# Antibody variants against a FaeA-like protein

The target is a FaeA-like family protein from Budviciaceae.

Target sequence: MINNNKTGEKVTKGAMITEEILDTLIEQCAARYAMVKEKVSLSGDISDETLRLIGPTTNDIAEICVINVYQARYYLLKLMEEGRVLKTGVKKGYPLHWWLIGAEK

Starting antibody Fv, numbered sequentially along each chain: VH: EVQLVQSGAEVKKPGASVKVSCKASGYTFTRHAMHWVRQAPGQGLEWIGYIMPLNGRTTYRRKFQGRVTMTADTSTSTVYMELSSLRSEDTAVYYCARHVVRERQISLDYWGQGTLVTVSS VL: DVQVTQSPSSLSASVGDRVTITCRSSQSDLEIPLPYSLSWYLHKPGKAPQLLIYESSKRASGVPDRFSGSGSGTDFTLTISSLQPEDFATYYCQQSNDNPWTFGQGTKVEIK

Co-folded model of the target and the binder:
């Protein structure tokens, strides 16, 4: 049983969603990197091309975290502002892909 | 052709536990969370919580925390919901329902047929 | 928690009638706008619930044109333009923008 009120700290719903997204990115990026690391060189910075190939989309994160796409985008953008995640550049007609900084190590 | 098929009706005594199954077919089981919703006689629909089969993560409505456990078996594409310490007010039809997020939408697009759980002394 | 409240709780109508059901949602604890995840379901005794409307106004696959949804802000409506015999059921609105997900209390549409 999870005892999330035992600590006496108030945990906002936004903080809980952010932690779920981070946990999901940890798992998803590790799995996706493992699938391609033998076939694709990922030395240095991950390019937009590589992120579109292997990175989870906003919809993938929303599905796994069981939140709507607006919640997922909102909190993912906040994580990016904090230097925790990368995203693909905006390109009309293409979904955003996300990556946890450091997951490829 | 998405189908959610639930286990059969159950009769239980107060204090017992019940475990309801929901077998999914026709889609990629691990890509969609599964919700549980119940309806007691004369009442509306009540959300219980969900499980995400990909990683086993669950979220339960506060009133069920500590009494409900959801698990998923990816080898059989089956979700289970176990409710313990049953009370008469837990008498209800229990539904599983598939989560979908497409475009801007969140909804429960496919539902199981329901499982009647009767708790009586 | 976001509460959703339906009106009326029940109504009696005849085949061919226009029926309107309203749903009002409370504010979310989240920092984002809510209206995109309001859904409507139809439920008949002994049957599984059926998704009718998602994203406040979009019909789910296979749902007849007589069902329409609308709304802005916190006020939403489901309209059945010409009630058919198969439409006598209980209708639920539901929000999924904030956990816990919540349903309205339901509106029972009965034959007059």
């Amino acid at each position: 049983m999870i005892n999330n009120n035992k600590t006496g700290e108030k945990v906002t719903k936004g903080a809980m969603i952010t932690e779920e997204i981070l946990d999901t990115l940890i798992e998803q990026c590790a799995a996706r990197y493992a699938m391609v690391k033998e076939k694709v060189s990922l030395s240095g910075d991950i390019s937009d091309e590589t992120l579109r190939l292997i990175g989870p989309t906003t919809n993938d994160i929303a599905e796994i975290c069981v939140i709507n796409v607006y919640q997922a985008r909102y909190y993912l953008l906040k994580l990016m502002e904090e230097g925790r995640v990368l995203k693909t550049g905006v390109k009309k007609g293409y979904p955003l892909h996300w990556w946890l900084i450091g997951a490829e190590k | 052709e998405v189908q959610l098929v639930q286990s059969g009706a159950e009769v239980k005594k107060p204090g017992a536990s019940v475990k309801v199954s929901c077998k999914a077919s026709g889609y990629t089981f691990t890509r969609h969370a599964m919700h549980w919703v119940r309806q007691a006689p004369g009442q509306g629909l009540e959300w219980i919580g969900y499980i995400m089969p990909l990683n086993g993560r669950t979220t339960y409505r506060r009133k069920f925390q500590g009494r409900v456990t959801m698990t998923a078996d990816t080898s059989t594409s089956t979700v289970y919901m176990e409710l313990s310490s049953l009370r008469s007010e837990d008498t209800a039809v229990y539904y599983c329902a598939r989560h979908v997020v497409r475009e801007r939408q969140i909804s429960l697009d496919y539902w199981g047929q329901g499982t009647l759980v009767t708790v009586s002394s | 928690d976001v509460q959703v409240t339906q009106s009326p709780s029940s109504l009696s109508a005849s085949v061919g009638d226009r029926v309107t059901i309203t749903c009002r949602s409370s504010q979310s604890d989240l920092e984002i706008p809510l209206p995109y995840s309001l859904s409507w379901y139809l439920h008949k005794p002994g049957k599984a619930p059926q998704l009718l409307i998602y994203e406040s106004s979009k019909r789910a696959s296979g749902v007849p044109d007589r069902f329409s949804g609308s709304g802005s802000g916190t006020d939403f409506t489901l309209t059945i333009s010409s009630l058919q015999p198969e439409d006598f059921a209980t209708y639920y609105c539901q929000q999924s923008n904030d956990n816990p997900w919540t349903f309205g209390q339901g509106t029972k549409v009965e034959i007059k």

All structures and binding outcomes here are computed predictions, not measurements.

## Trial 1

The starting antibody is the first working design. Its heavy-chain Y50 rests against target V66, and its light-chain D29 forms a salt bridge with target K13. Does heavy-chain Y50F with light-chain D29Y rate as better, worse or a tie?

Prediction: Far worse. The variant has no reliably modelled position on the target. Losing the tyrosine hydroxyl or the aspartate could be responsible, but the paired mutations cannot be judged separately.

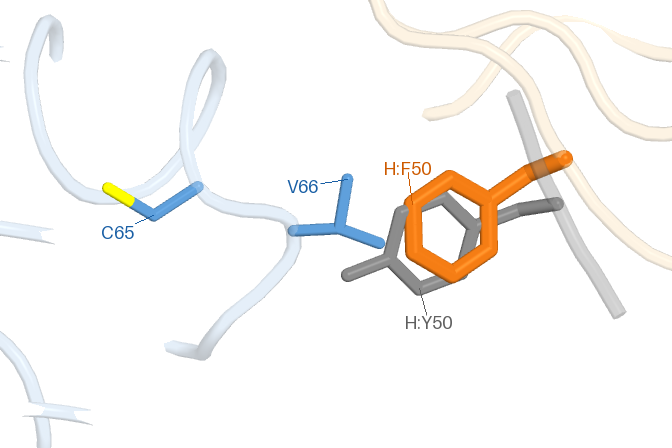
Heavy-chain Y50F near target C65 and V66, with the old side chain gray, the new one orange and target residues blue. Here and below, any dashes link polar atoms that lie close in one sampled model; the text counts only contacts that most of the models share.

## Trial 2

Heavy-chain H99, in CDR-H3, lies against target V66. Is the H99E variant worse at binding than the working design?

Prediction: Yes, much worse. No dependable complex emerges. A negative charge is probably unwelcome beside hydrophobic V66 and acidic E63 of the target.

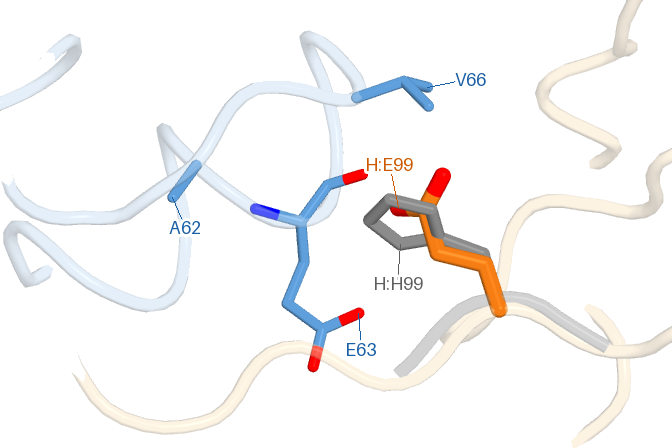
Heavy-chain H99E laid onto the earlier design's pose, with target A62, E63 and V66.

## Trial 3

Heavy-chain L54, in CDR-H2, makes a hydrophobic contact with target I64. Does the L54D variant hold the target more tightly?

Prediction: Seemingly not; its grip loosens greatly. The antibody can no longer be placed with confidence. Aspartate is costly to strip of water, which likely makes it a poor partner for isoleucine.

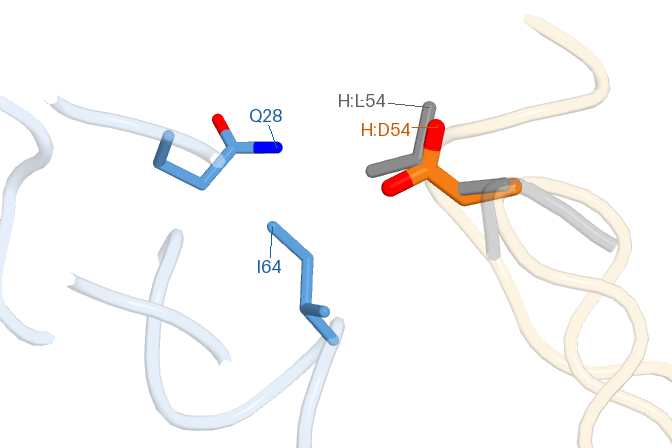
Heavy-chain L54D with target Q28 and I64.

## Trial 4

Heavy-chain R57 lies against target E20 and D23 and forms salt bridges with E20 and E27. If we introduce R57T, should we expect the binder to improve?

Prediction: No, expect a steep decline. The binding arrangement becomes uncertain. Short, neutral threonine presumably lacks both the reach and the charge to engage this acidic helix.

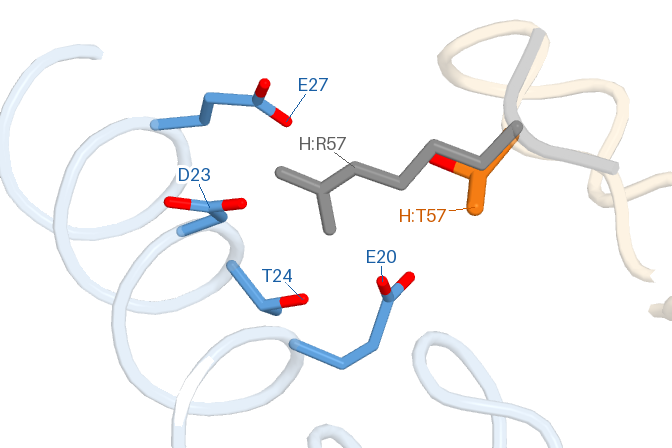
Heavy-chain R57T laid onto the earlier design's pose, with target E20, D23, T24 and E27.

## Trial 5

Heavy-chain R104, in CDR-H3, hydrogen-bonds to target Y70. Would the R104S variant bind more weakly than the working design, or more strongly?

Prediction: More strongly, most likely. Serine settles against Y70 without that hydrogen bond, suggesting that a small residue fits beside the ring more easily than a long, charged one. R104S joins the working design.

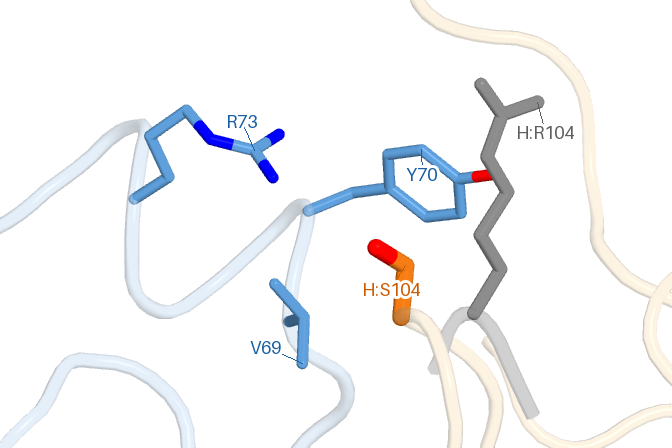
Heavy-chain R104S with target V69, Y70 and R73.

## Trial 6

Light-chain D29, in CDR-L1, pairs with target K13 and now also hydrogen-bonds to the backbone of target M1. Is D29P better, worse or a tie?

Prediction: Worse by a wide margin. There is no trustworthy pose to inspect. Proline cannot make aspartate's polar contacts, and its rigid backbone may also distort the loop.

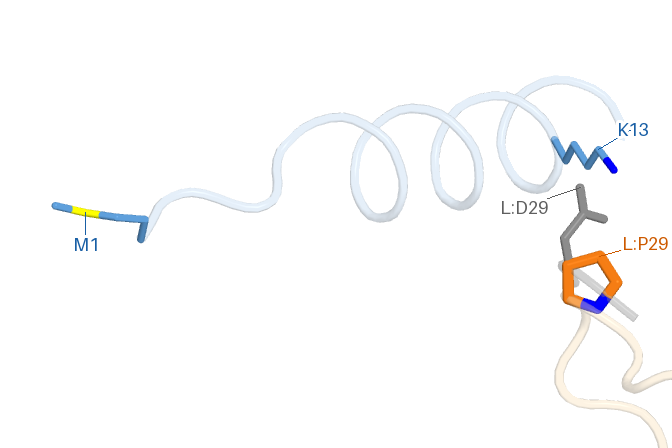
Light-chain D29P with target M1 and K13.

## Trial 7

In the working design, heavy-chain R57 rests against target E20 and forms a salt bridge with it. Is the R57K variant worse at binding?

Prediction: No, they are comparable. Lysine forms a salt bridge with target D23 instead. Set beside R57T, this suggests that a long, positive side chain matters more than which acid it meets. The working design keeps arginine.

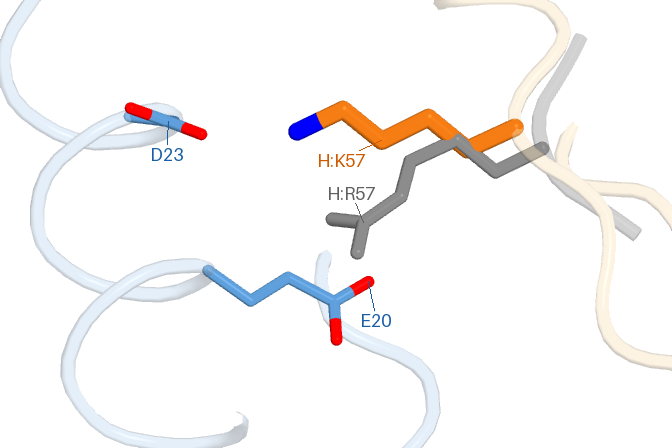
Heavy-chain R57K with target E20 and D23.

## Trial 8

Heavy-chain I106 touches target loop residues I67 and N68, while light-chain Y36 has no consistent contact with the target. Does heavy-chain I106V with light-chain Y36Q give a tighter hold?

Prediction: Seemingly yes. Heavy-chain V106 keeps the N68 contact, and light-chain Q36 still has no steady partner. Light-chain E31 gains a backbone hydrogen bond to target Y74, although some contacts go, including the salt bridge from light-chain D29 to target K13. The smaller side chains may let the loops settle differently, but neither can be credited alone. Both are carried forward.

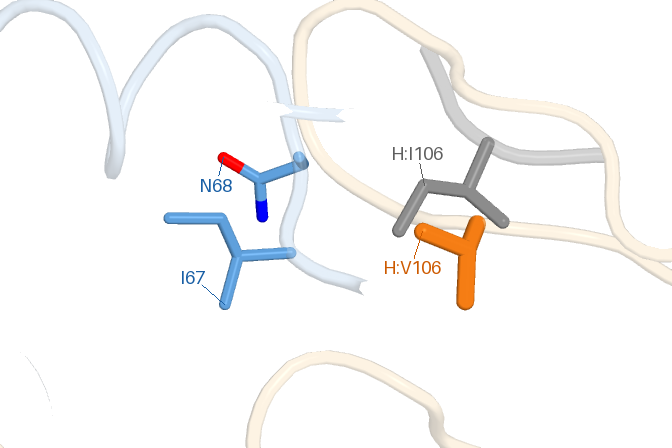
Heavy-chain I106V with target I67 and N68.

## Trial 9

Heavy-chain H35, in CDR-H1, only grazes target V66. Should we expect H35I to improve the binder?

Prediction: No, expect no meaningful change. Isoleucine makes no lasting target contact. Heavy-chain H32 and H99 gain hydrogen bonds to target E63, while heavy-chain R57 loses a salt bridge to target E27, so the changes may cancel. The mutation is not kept.

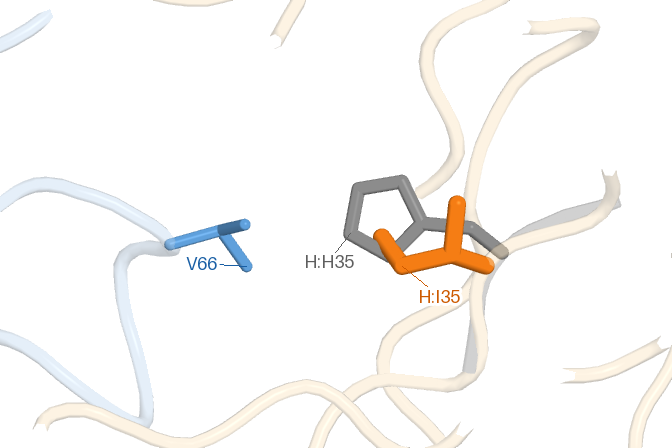
Heavy-chain H35I with target V66.

## Trial 10

Heavy-chain E103, in CDR-H3, touches target V69, shares a backbone-to-backbone hydrogen bond with Y70 and forms a salt bridge with R73. Would E103L make binding weaker or stronger?

Prediction: Much weaker, most likely. Leucine holds none of these contacts, and light-chain E31 loses its bond to target Y74. With the loop in its present form, the salt bridge may help keep this segment against the target.

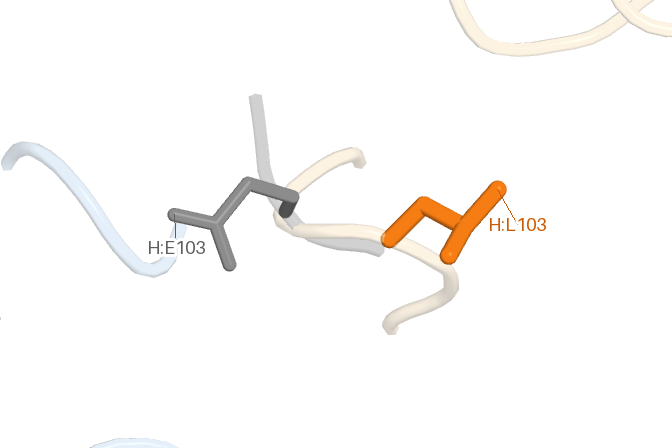
Heavy-chain E103L, with the old binder laid onto the new pose.

## Trial 11

Light-chain N97, in CDR-L3, makes a backbone hydrogen bond to target Q71. Which label fits N97H: better, worse or tie?

Prediction: Worse. Histidine loses the bond and only brushes target N68 and Q71. Light-chain I32 also leaves Q71, and heavy-chain R31 loses its salt bridge to target D60. The bulkier ring probably shifts how the antibody sits.

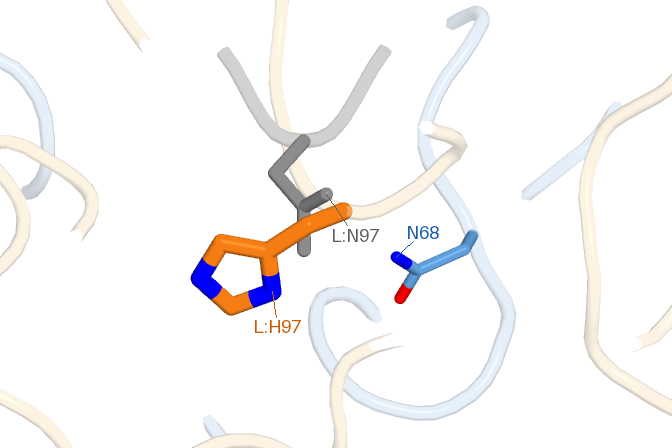
Light-chain N97H with target N68.

## Trial 12

Heavy-chain H32, in CDR-H1, has only a glancing contact with target E63. Does H32T bind worse than the working design?

Prediction: Yes, worse. Threonine has no regular target contact, and backbone hydrogen bonds disappear between heavy-chain V101 and target E63 and between light-chain E31 and target Y74. The histidine's own contact explains little; it may instead support the neighboring CDR-H3.

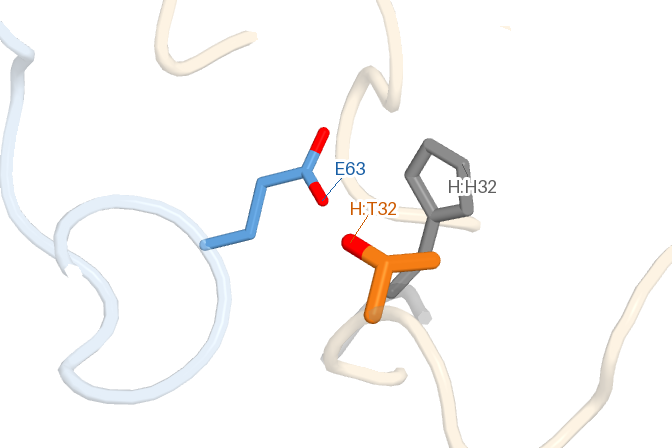
Heavy-chain H32T with target E63.

## Trial 13

Light-chain E31, in CDR-L1, makes a backbone hydrogen bond to target Y74. Does the E31L variant grip the target more tightly?

Prediction: Seemingly not; its grip loosens. Leucine merely skims Y74, and heavy-chain R57 loses its salt bridge to target E27. Glutamate may better suit this spot near positively charged target K78.

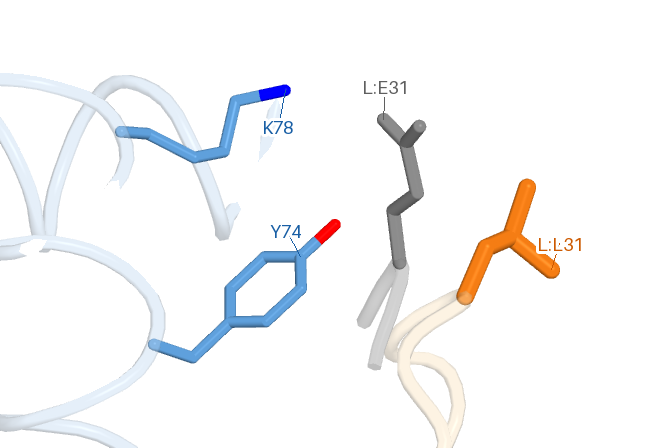
Light-chain E31L with target Y74 and K78.

## Trial 14

Heavy-chain H99 still lies against target V66. If we introduce H99S, should we expect an improvement?

Prediction: Yes, a large one. Serine itself hardly reaches V66, but heavy-chain V106 now meets V66 in place of target N68, and heavy-chain E103 adds a backbone-to-backbone hydrogen bond with target V69. Removing bulk apparently lets CDR-H3 lie more closely along the target. H99S joins the working design.

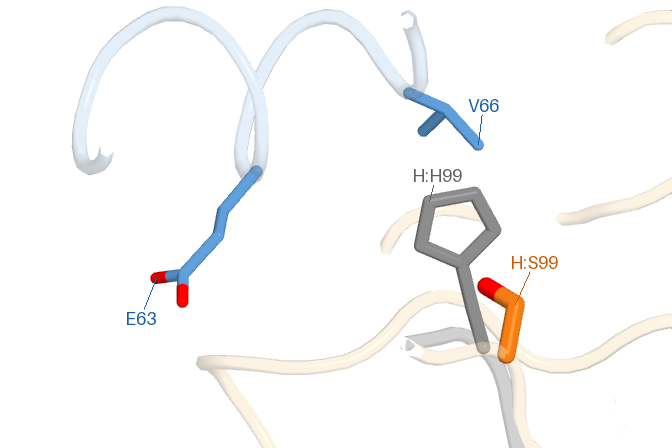
Heavy-chain H99S with target E63 and V66.

## Trial 15

Heavy-chain E103 now pairs its backbone with those of target V69 and Y70 and retains its salt bridge to R73. Would E103L bind more weakly or more strongly in this setting?

Prediction: Probably neither; roughly equal. Leucine gives up the salt bridge but keeps both backbone bonds and rests against V69 and Y70. The contrast with trial 10 suggests that heavy-chain S99 lets the loop stay seated without the charge pair. The working design keeps glutamate.

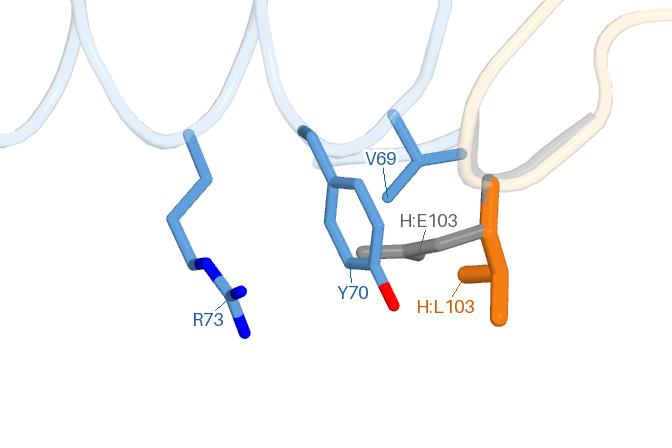
Heavy-chain E103L with target V69, Y70 and R73.

## Trial 16

Heavy-chain S99 makes only faint contact with target V66. Does S99W count as better, worse or a tie?

Prediction: Worse. Tryptophan presses against target V66 and I67, but heavy-chain R102 and E103 both lose their backbone bonds with target V69. The large ring seems to gain its own contacts by propping the rest of the loop away.

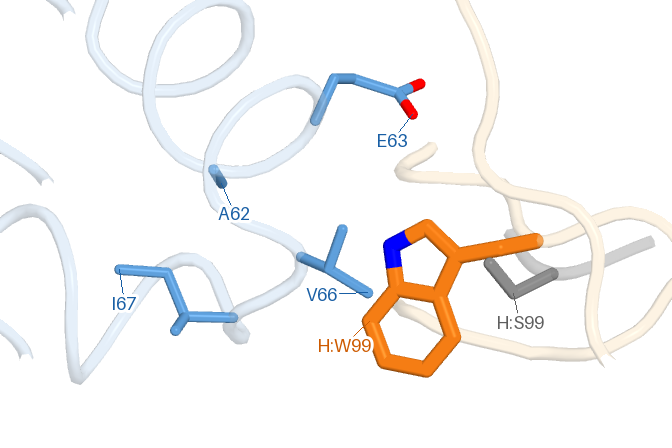
Heavy-chain S99W with target A62, E63, V66 and I67.

## Trial 17

Heavy-chain L54 touches target I64, and heavy-chain V106 sits against target V66 and I67. Is L54V/V106Y worse at binding than the working design?

Prediction: Yes, far worse. No convincing bound arrangement is found. Valine may fall short of I64, or tyrosine may crowd the target loop, but this trial cannot tell the two apart.

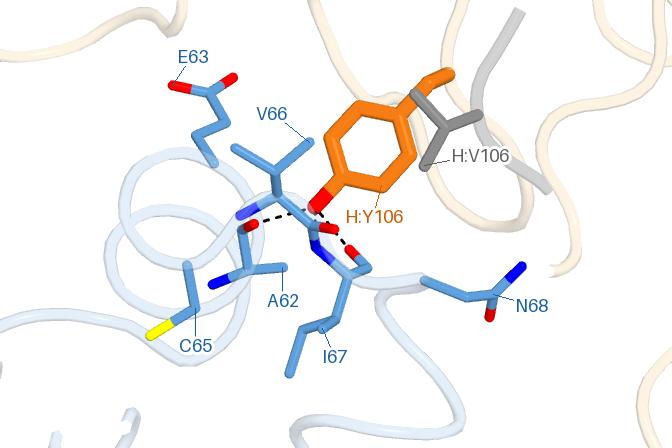
Heavy-chain V106Y with target A62, E63, C65, V66, I67 and N68.

## The resulting design

The best design is the one from trial 14, which is predicted to bind far better than the start. It carries heavy-chain H99S/R104S/I106V and light-chain Y36Q.

Final sequence: VH: EVQLVQSGAEVKKPGASVKVSCKASGYTFTRHAMHWVRQAPGQGLEWIGYIMPLNGRTTYRRKFQGRVTMTADTSTSTVYMELSSLRSEDTAVYYCARSVVRESQVSLDYWGQGTLVTVSS VL: DVQVTQSPSSLSASVGDRVTITCRSSQSDLEIPLPQSLSWYLHKPGKAPQLLIYESSKRASGVPDRFSGSGSGTDFTLTISSLQPEDFATYYCQQSNDNPWTFGQGTKVEIK

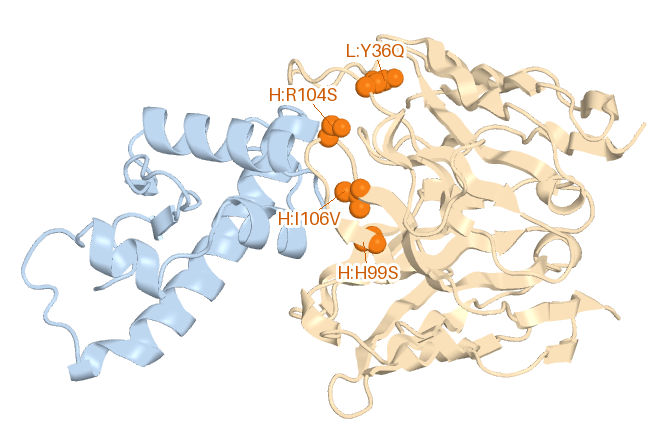
The whole final complex, with the target pale blue, the binder pale orange and side chains that differ from the start as orange spheres.

## What this target wants from a binder

The predictions favor a CDR-H3 that lies close along target V66 to Y70, with heavy-chain R102 and E103 pairing with the target backbone. Serine is preferred at heavy-chain 99 and 104, probably because it leaves room for that fit. Valine suits heavy-chain 106, though its benefit is not separated from that of light-chain Y36Q. Heavy-chain 103 accepts leucine with serine at 99, but not with histidine there.

Around this loop, the modelled interface relies on nonpolar contacts. Heavy-chain M52 and L54 cover target I64, while heavy-chain A33, Y50 and V106 and light-chain W101 surround target V66. Light-chain I32, P33 and L34 meet the aromatic patch of target Y70 and Y74.

Charges are complementary at the edges. Arginine or lysine at heavy-chain 57 faces the acidic helix around target E20, heavy-chain R31 pairs with target D60 and E63, and light-chain D98 pairs with target K13. The predictions also favor keeping heavy-chain H32 and light-chain D29, E31 and N97, even where direct contact is slight.

They argue against a negative charge at heavy-chain 54 or 99, a bulky ring at heavy-chain 99, a short neutral residue at heavy-chain 57 and proline at light-chain 29. Extra contact from one side chain appears to be a poor trade when it costs CDR-H3 its backbone hydrogen bonds.